User: What is the target, and where does the binder sit?

Expert: The target is an NADPH-dependent FMN reductase. The binder, a nanobody, starts against a helix, a neighbouring strand and nearby loops. Structures and outcomes alike come from prediction, with no binding measured.

User: Here are the sequences, numbered sequentially along each chain rather than by an antibody scheme.

Target: MSKVVLLAGSPSIQSKSSALLQRVARLLKTQGVALELFTLEDFPAEDLINARWDSPAVNEFVQIVAQSDGLVVSTPVYKAAYSGALKTVLDLLPERALENKAVLALASAGSAGHLLAVDYALQPVLTALKARHIVGAVFATDKDFTRNEDLSYQIADPILARLDAAVSQLVAHLPNPEHARIPAGELAKSVQAARISI

Starting nanobody: QVQLQESGGGLVQAGGSLRLSCAASAAFTRPFAMGWYRQAPGKERAAAAAADFFGGRAAADSVKGRFTISRDNAKNTVYLQMNSLKPEDTAVYYCAADLSSSPRWDYWGQGTQVTVSS

The predicted pose of the binder on its target:
Amino acid sequence: MSKVVLLAGSPSIQSKSSALLQRVARLLKTQGVALELFTLEDFPAEDLINARWDSPAVNEFVQIVAQSDGLVVSTPVYKAAYSGALKTVLDLLPERALENKAVLALASAGSAGHLLAVDYALQPVLTALKARHIVGAVFATDKDFTRNEDLSYQIADPILARLDAAVSQLVAHLPNPEHARIPAGELAKSVQAARISI
Amino acid sequence: QVQLQESGGGLVQAGGSLRLSCAASAAFTRPFAMGWYRQAPGKERAAAAAADFFGGRAAADSVKGRFTISRDNAKNTVYLQMNSLKPEDTAVYYCAADLSSSPRWDYWGQGTQVTVSS
Repeated sequence: MSKVVLLAGSPSIQSKSSALLQRVARLLKTQGVALELFTLEDFPAEDLINARWDSPAVNEFVQIVAQSDGLVVSTPVYKAAYSGALKTVLDLLPERALENKAVLALASAGSAGHLLAVDYALQPVLTALKARHIVGAVFATDKDFTRNEDLSYQIADPILARLDAAVSQLVAHLPNPEHARIPAGELAKSVQAARISI
Repeated sequence: QVQLQESGGGLVQAGGSLRLSCAASAAFTRPFAMGWYRQAPGKERAAAAAADFFGGRAAADSVKGRFTISRDNAKNTVYLQMNSLKPEDTAVYYCAADLSSSPRWDYWGQGTQVTVSS
């Protein structure tokens, strides 16, 4: 069974970029992919800031990434780049941490003027970590989100379609994808079931 | 592997409030979703509310506005604040967790009785 690490690079789990990651997580789960879920809160802030490679939280993350087949990272766009907090986590990964792994990046920004943030800033970092297959990036802006009364976000249909396509590409680069797949009709049901309010 | 421990049930008068909690005990597994189902006498088990790891929340129409779900990811714990309780809310409330690659709820608690007297 394929395993994918999901890392929310936002300071808040109730963020637009984390909502993109939530959609990806639901799709991967319905494809029979085992998930390992991480946020920035999983790491003591002083360990990240001081680059403590011997941190127990960092060591656990490194081992789980080493055992995984893929990585999905989500981030807000801050100052034309990915979040600085995400960088502190990525900096503590070993030199070849993403070798032989499929990688998908998800980003949200205030406006379309920052569409290249992942290409300019994040993808070179992933390449330096030896990511084999960077599937591309799914980029959304504030206009692509509607805030629900429970403070969650509804994602616009064109972005959902891009997320679905990106997940399909990611799964195609995972080991044994066909025997782990859920038929298309069951995928639609699984997405609805993950939203209890359906 | 994962054990779900529910607490907070009991007897309450109509219009009253209760707060249920459920903790998942697994050190190496973080629930993708946690939630509450309920089973009233003579009825099938039905979803009441759920929260996922990413802050998504949902509630059944019958409890919207009265029940509020919240989740503490650090403690792997979910809470159900039940306000303005009605006699029809009388049920066994089950905690559930969705931890695996399966699209189904993988783990269930033993249930806690909530009884709302008129």

Each swap changes the nanobody and is compared with the parent, the best design so far. What does Ala58→Ser in CDR2 do?

Expert: Ala58 rests against target Ile196. Predicted binding is weaker, and the variant has no reliable pose. A hydroxyl may suit that hydrophobic neighbour poorly.

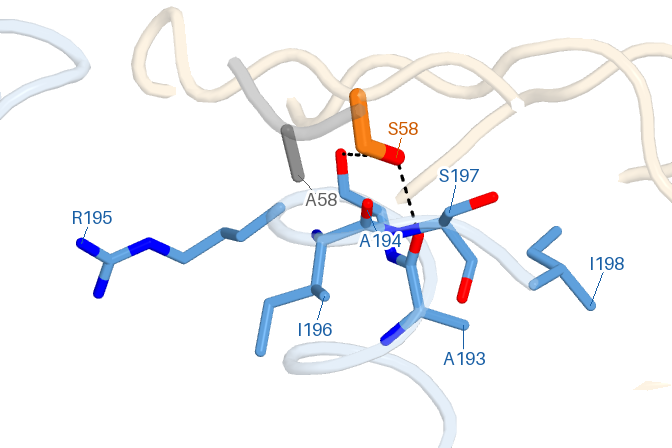
Ala58→Ser near target Ile196, with the old side chain gray, the new one orange and target residues blue. Only one of the repeated predictions is pictured each time, with dashes for its possible hydrogen bonds; the discussion ignores those that don't recur across predictions.

User: And Arg30→Leu in CDR1?

Expert: Arg30 forms a salt bridge with target Asp42. Predicted affinity decreases sharply, leaving the pose uncertain. Leucine cannot pair with a carboxylate, which probably explains the loss.

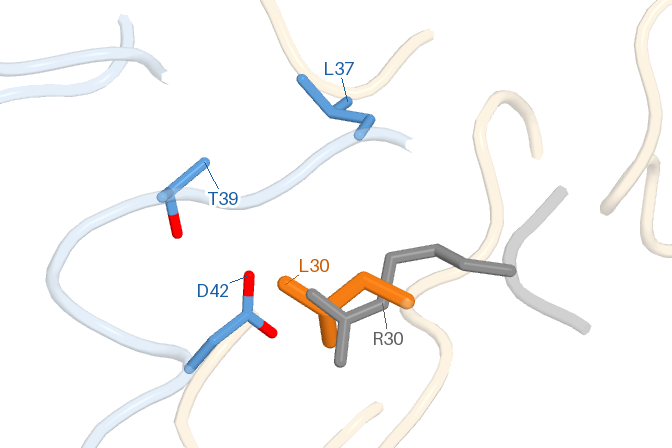
Arg30→Leu beside target Leu37, Thr39 and Asp42.

User: What about Pro103→Gly in CDR3?

Expert: Pro103 only grazes target Lys29 and Ile182. Predicted binding is much weaker, with no dependable placement. Such light contacts hardly explain this; proline may hold the loop in shape.

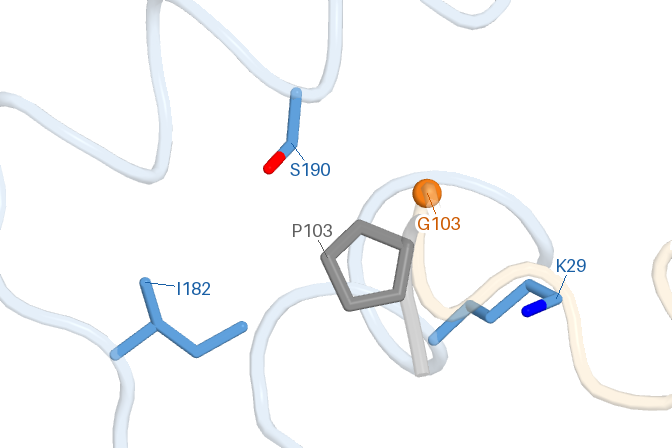
Pro103→Gly, overlaid on the parent's pose, near target Lys29, Ile182 and Ser190.

User: How does Arg57→Ser in CDR2 fare?

Expert: Arg57 lies against target Asp150 and hydrogen-bonds to its backbone. Predicted affinity decreases, and the pose is unresolved. Serine is probably too short to reach.

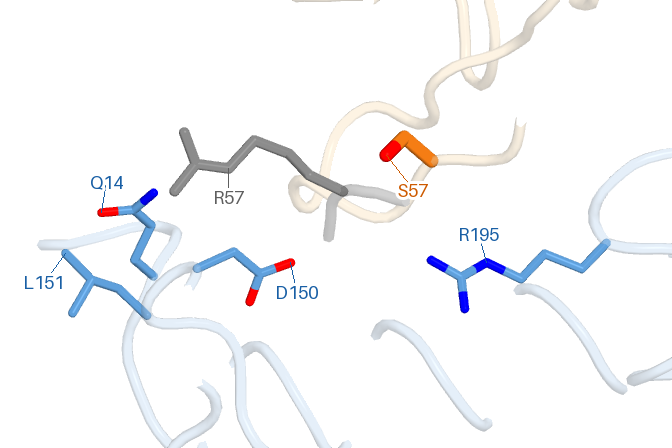
Arg57→Ser near target Gln14, Asp150 and Leu151.

User: And Phe54→Ser, also in CDR2?

Expert: Phe54 nestles among target Ile13, Leu21, Gln22, Ala25 and Leu37. The variant's predicted binding is weaker, without a clear pose. A small polar residue likely leaves this largely hydrophobic patch unfilled.

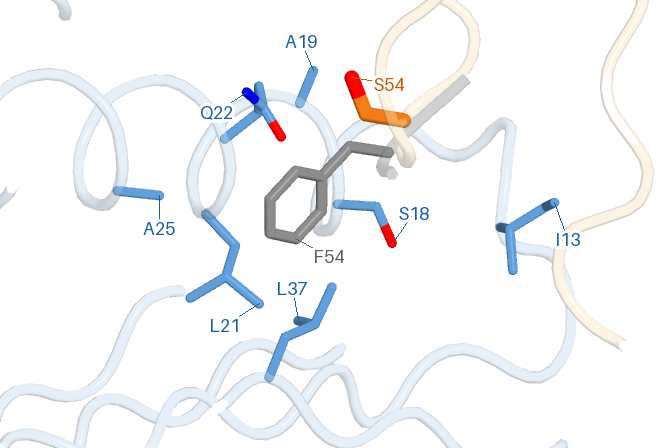
Phe54→Ser among target Ile13, Leu21, Gln22, Ala25 and Leu37.

User: What happens with Arg57→Glu?

Expert: This again replaces the arginine touching target Asp150. Predicted affinity decreases steeply, and no trustworthy pose emerges. Glutamate probably adds repulsion from Asp150, which would explain why it fares worse than serine.

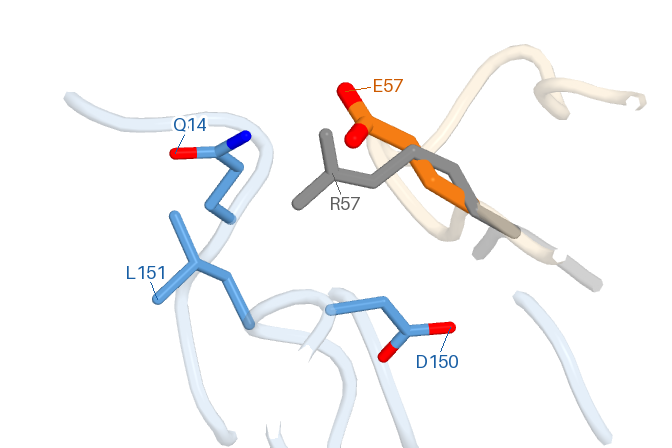
Arg57→Glu near target Gln14, Asp150 and Leu151.

User: And Asp98→Trp in CDR3?

Expert: Asp98 makes a salt bridge to target Lys29. Predicted binding is far weaker, with the placement in doubt. The charge pair is no longer possible, but the ring's bulk could be the greater problem.

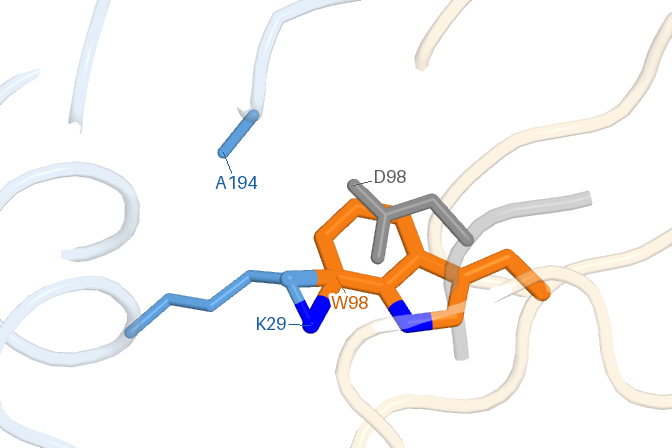
Asp98→Trp near target Lys29 and Ala194.

User: What about Phe53→Tyr + Ser101→Gly?

Expert: Phe53 in CDR2 contacts target Leu37 and Thr39, while Ser101 in CDR3 meets Gly32 and Val33. Predicted affinity decreases greatly, and the pose is unreliable. The added hydroxyl, a looser loop or both could be responsible.

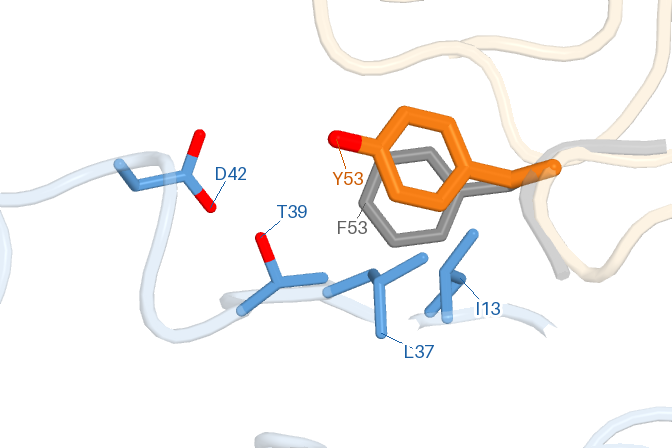
The Phe53→Tyr swap near target Ile13, Leu37, Thr39 and Asp42.

User: How about Ser100→Phe in CDR3?

Expert: Ser100 hydrogen-bonds through its backbone to target Lys29. Predicted binding is much stronger, and this becomes the parent. In a shifted pose, Phe100 presses against target Leu6, Leu35 and Leu37 and forms a backbone-to-backbone hydrogen bond with Leu35. Covering those leucines probably drives the gain. Binder Arg30 also gains a bond to the target's Leu37 backbone, while Phe32, Phe53 and Phe54 each give up some packing.

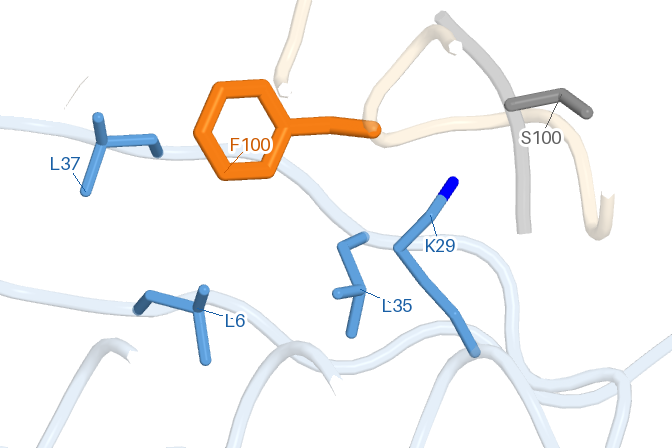
Ser100→Phe, with the old binder overlaid on the new pose, near target Leu6, Lys29, Leu35 and Leu37.

User: What does Asp98→Asn do?

Expert: Asp98 still pairs with target Lys29. Predicted affinity is essentially unchanged, so the parent stays. Asn98 only brushes Lys29, and the pose shifts, with binder Arg57 trading a backbone bond to target Asp150 for a salt bridge. The charge at 98 seems dispensable here, suggesting that tryptophan's trouble was size, though that was in an earlier parent.

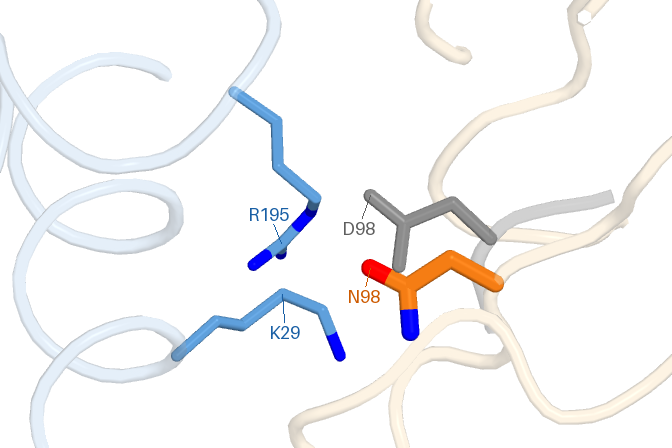
Asp98→Asn near target Lys29 and Arg195.

User: And Trp105→Glu in CDR3?

Expert: Trp105 leans on target Ile196. Predicted affinity increases, making this the parent. Glu105 has no lasting target contact, so the benefit looks indirect. As the pose shifts, binder Ser101 gains a backbone-to-backbone bond with target Leu35, Arg30 packs against Leu37 and Pro103 reaches Met1, while Ser102 loses its bond to Lys29. Removing the ring may let CDR3 settle along the strand.

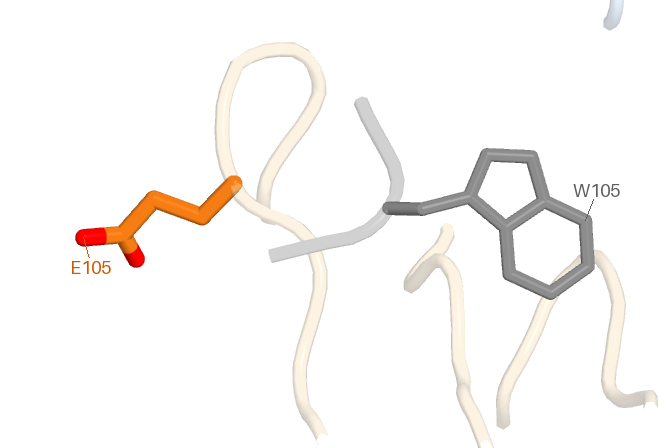
Trp105→Glu, with the old binder overlaid on the new pose and no target residue close enough to draw.

User: What does Pro103→Gly do in this parent?

Expert: Pro103 now sits against target Met1, Lys29, Gly32, Val33 and Ala34. Predicted binding is far weaker. Gly103 only skims Met1, Lys29 and Gly32, and binder Arg30 loses its packing with target Leu37, although Ser102 regains its bond to Lys29. Proline likely supplies both contact surface and stiffness.

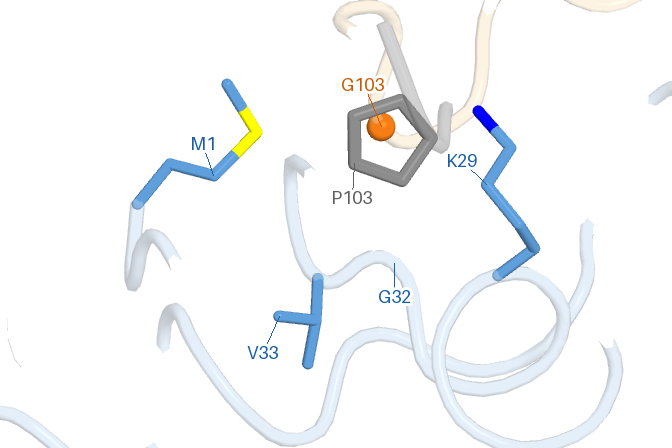
Pro103→Gly, with the old binder overlaid on the new pose, near target Met1, Lys29, Gly32 and Val33.

User: And Arg30→Tyr?

Expert: Arg30 packs against target Leu37 and pairs with Asp42. Predicted affinity decreases. Tyr30 touches both and hydrogen-bonds to Asp42, while binder Phe32 loses contact with target Ala25. A neutral hydrogen bond seems only a partial substitute for the salt bridge.

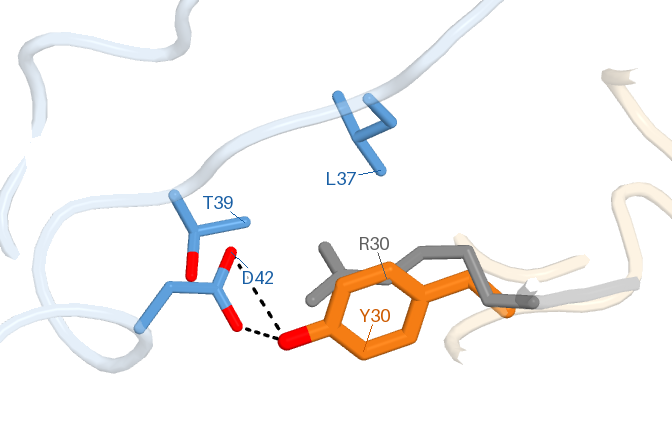
Arg30→Tyr, with the old binder overlaid on the new pose, beside target Leu37, Thr39 and Asp42.

User: What about Gly56→Asn + Arg104→Lys?

Expert: Gly56 in CDR2 grazes target Ser152, and Arg104 in CDR3 skims Gln31, Gly32 and Glu178. Predicted binding is stronger, and both swaps carry forward. Asn56 lightly touches target Gln22, Asp150 and Ser152, Lys104 packs against Ile182, and binder Phe32 loses Ala25. The new packing may help, but neither swap can be credited alone.

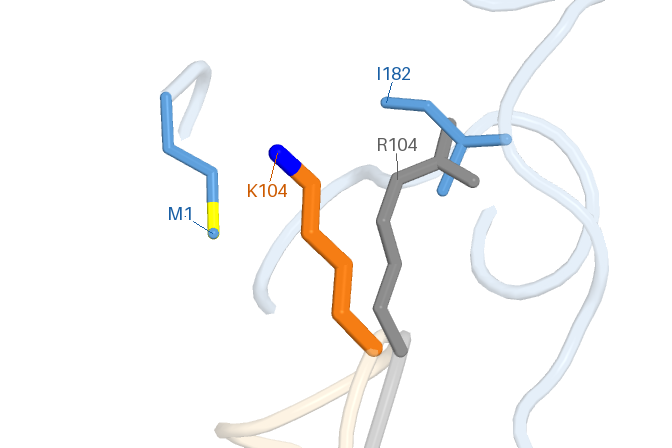
The Arg104→Lys swap, with the old binder overlaid on the new pose, near target Met1 and Ile182.

User: And Gly55→Asp + Pro103→Gly?

Expert: Gly55 in CDR2 brushes target Gln14, Asp150 and Ser152, while Pro103 keeps its contacts with Met1, Lys29 and Gly32 through Ala34. Predicted affinity decreases sharply. Asp55 hydrogen-bonds to target Gln14, but Gly103 makes little contact, and in the shifted pose binder Ser101 loses its bond with Leu35. Earlier variants make the proline's removal the likely cause; Asp55's own effect is unknown.

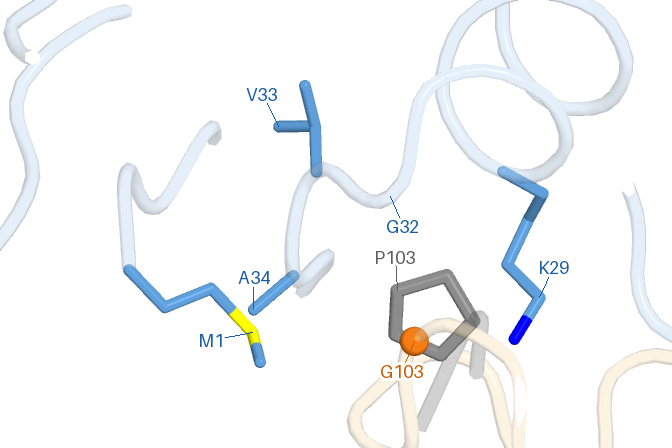
The Pro103→Gly swap near target Met1, Lys29, Gly32, Val33 and Ala34.

User: How does Asn56→Arg fare?

Expert: Asn56 has only faint contact with target Gln22, Asp150 and Ser152. Predicted binding is about the same, and the parent stays. Arg56 packs against and hydrogen-bonds to Gln22 but comes close to the target's positive Arg26, so attraction and repulsion may cancel.

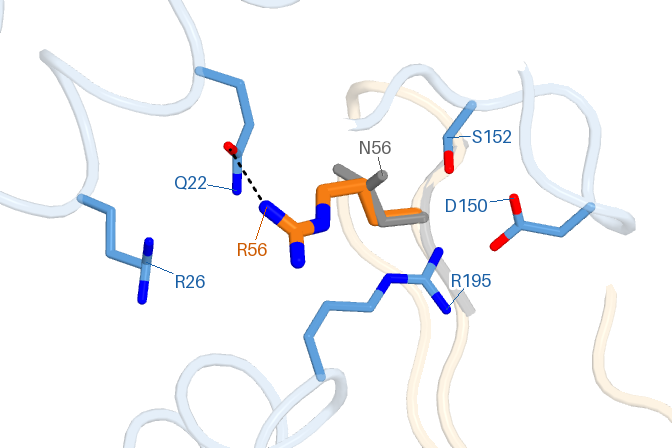
Asn56→Arg near target Gln22, Arg26, Asp150 and Ser152.

User: Which design comes out best?

Expert: The one carrying Gly56→Asn + Ser100→Phe + Arg104→Lys + Trp105→Glu. Its predicted binding is much stronger than the starting nanobody's, with a confidently modelled interface.

Final nanobody: QVQLQESGGGLVQAGGSLRLSCAASAAFTRPFAMGWYRQAPGKERAAAAAADFFGNRAAADSVKGRFTISRDNAKNTVYLQMNSLKPEDTAVYYCAADLFSSPKEDYWGQGTQVTVSS

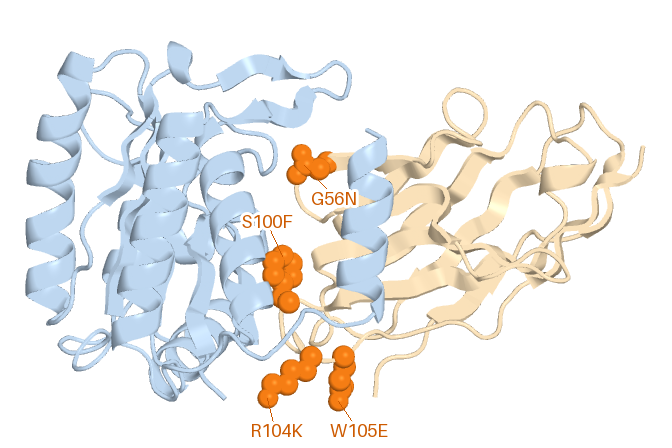
The whole final complex, with the target pale blue, the binder pale orange and side chains changed from the start as orange spheres.

User: So what does this target want from a binder?

Expert: The predictions favor aromatic cover for its hydrophobic patches: binder Phe100 on target Leu6, Leu35 and Leu37, and Phe53 and Phe54 around Ile13, Leu21 and Leu37. They also favor a CDR3 that bonds to the Leu35 backbone through positions 100 and 101, with proline at 103. Arginines at binder positions 30 and 57 suit target Asp42 and Asp150, while position 98, facing Lys29, accepts aspartate or asparagine. In the final model, framework Tyr37 and CDR3 Asp106 also hydrogen-bond to the target around Leu187, though neither is varied.

The predictions argue against glycine at binder position 103, tryptophan at 98 or 105, serine at 54 or 58, and replacing the arginine at 30 or 57, particularly with leucine at 30 or glutamate at 57.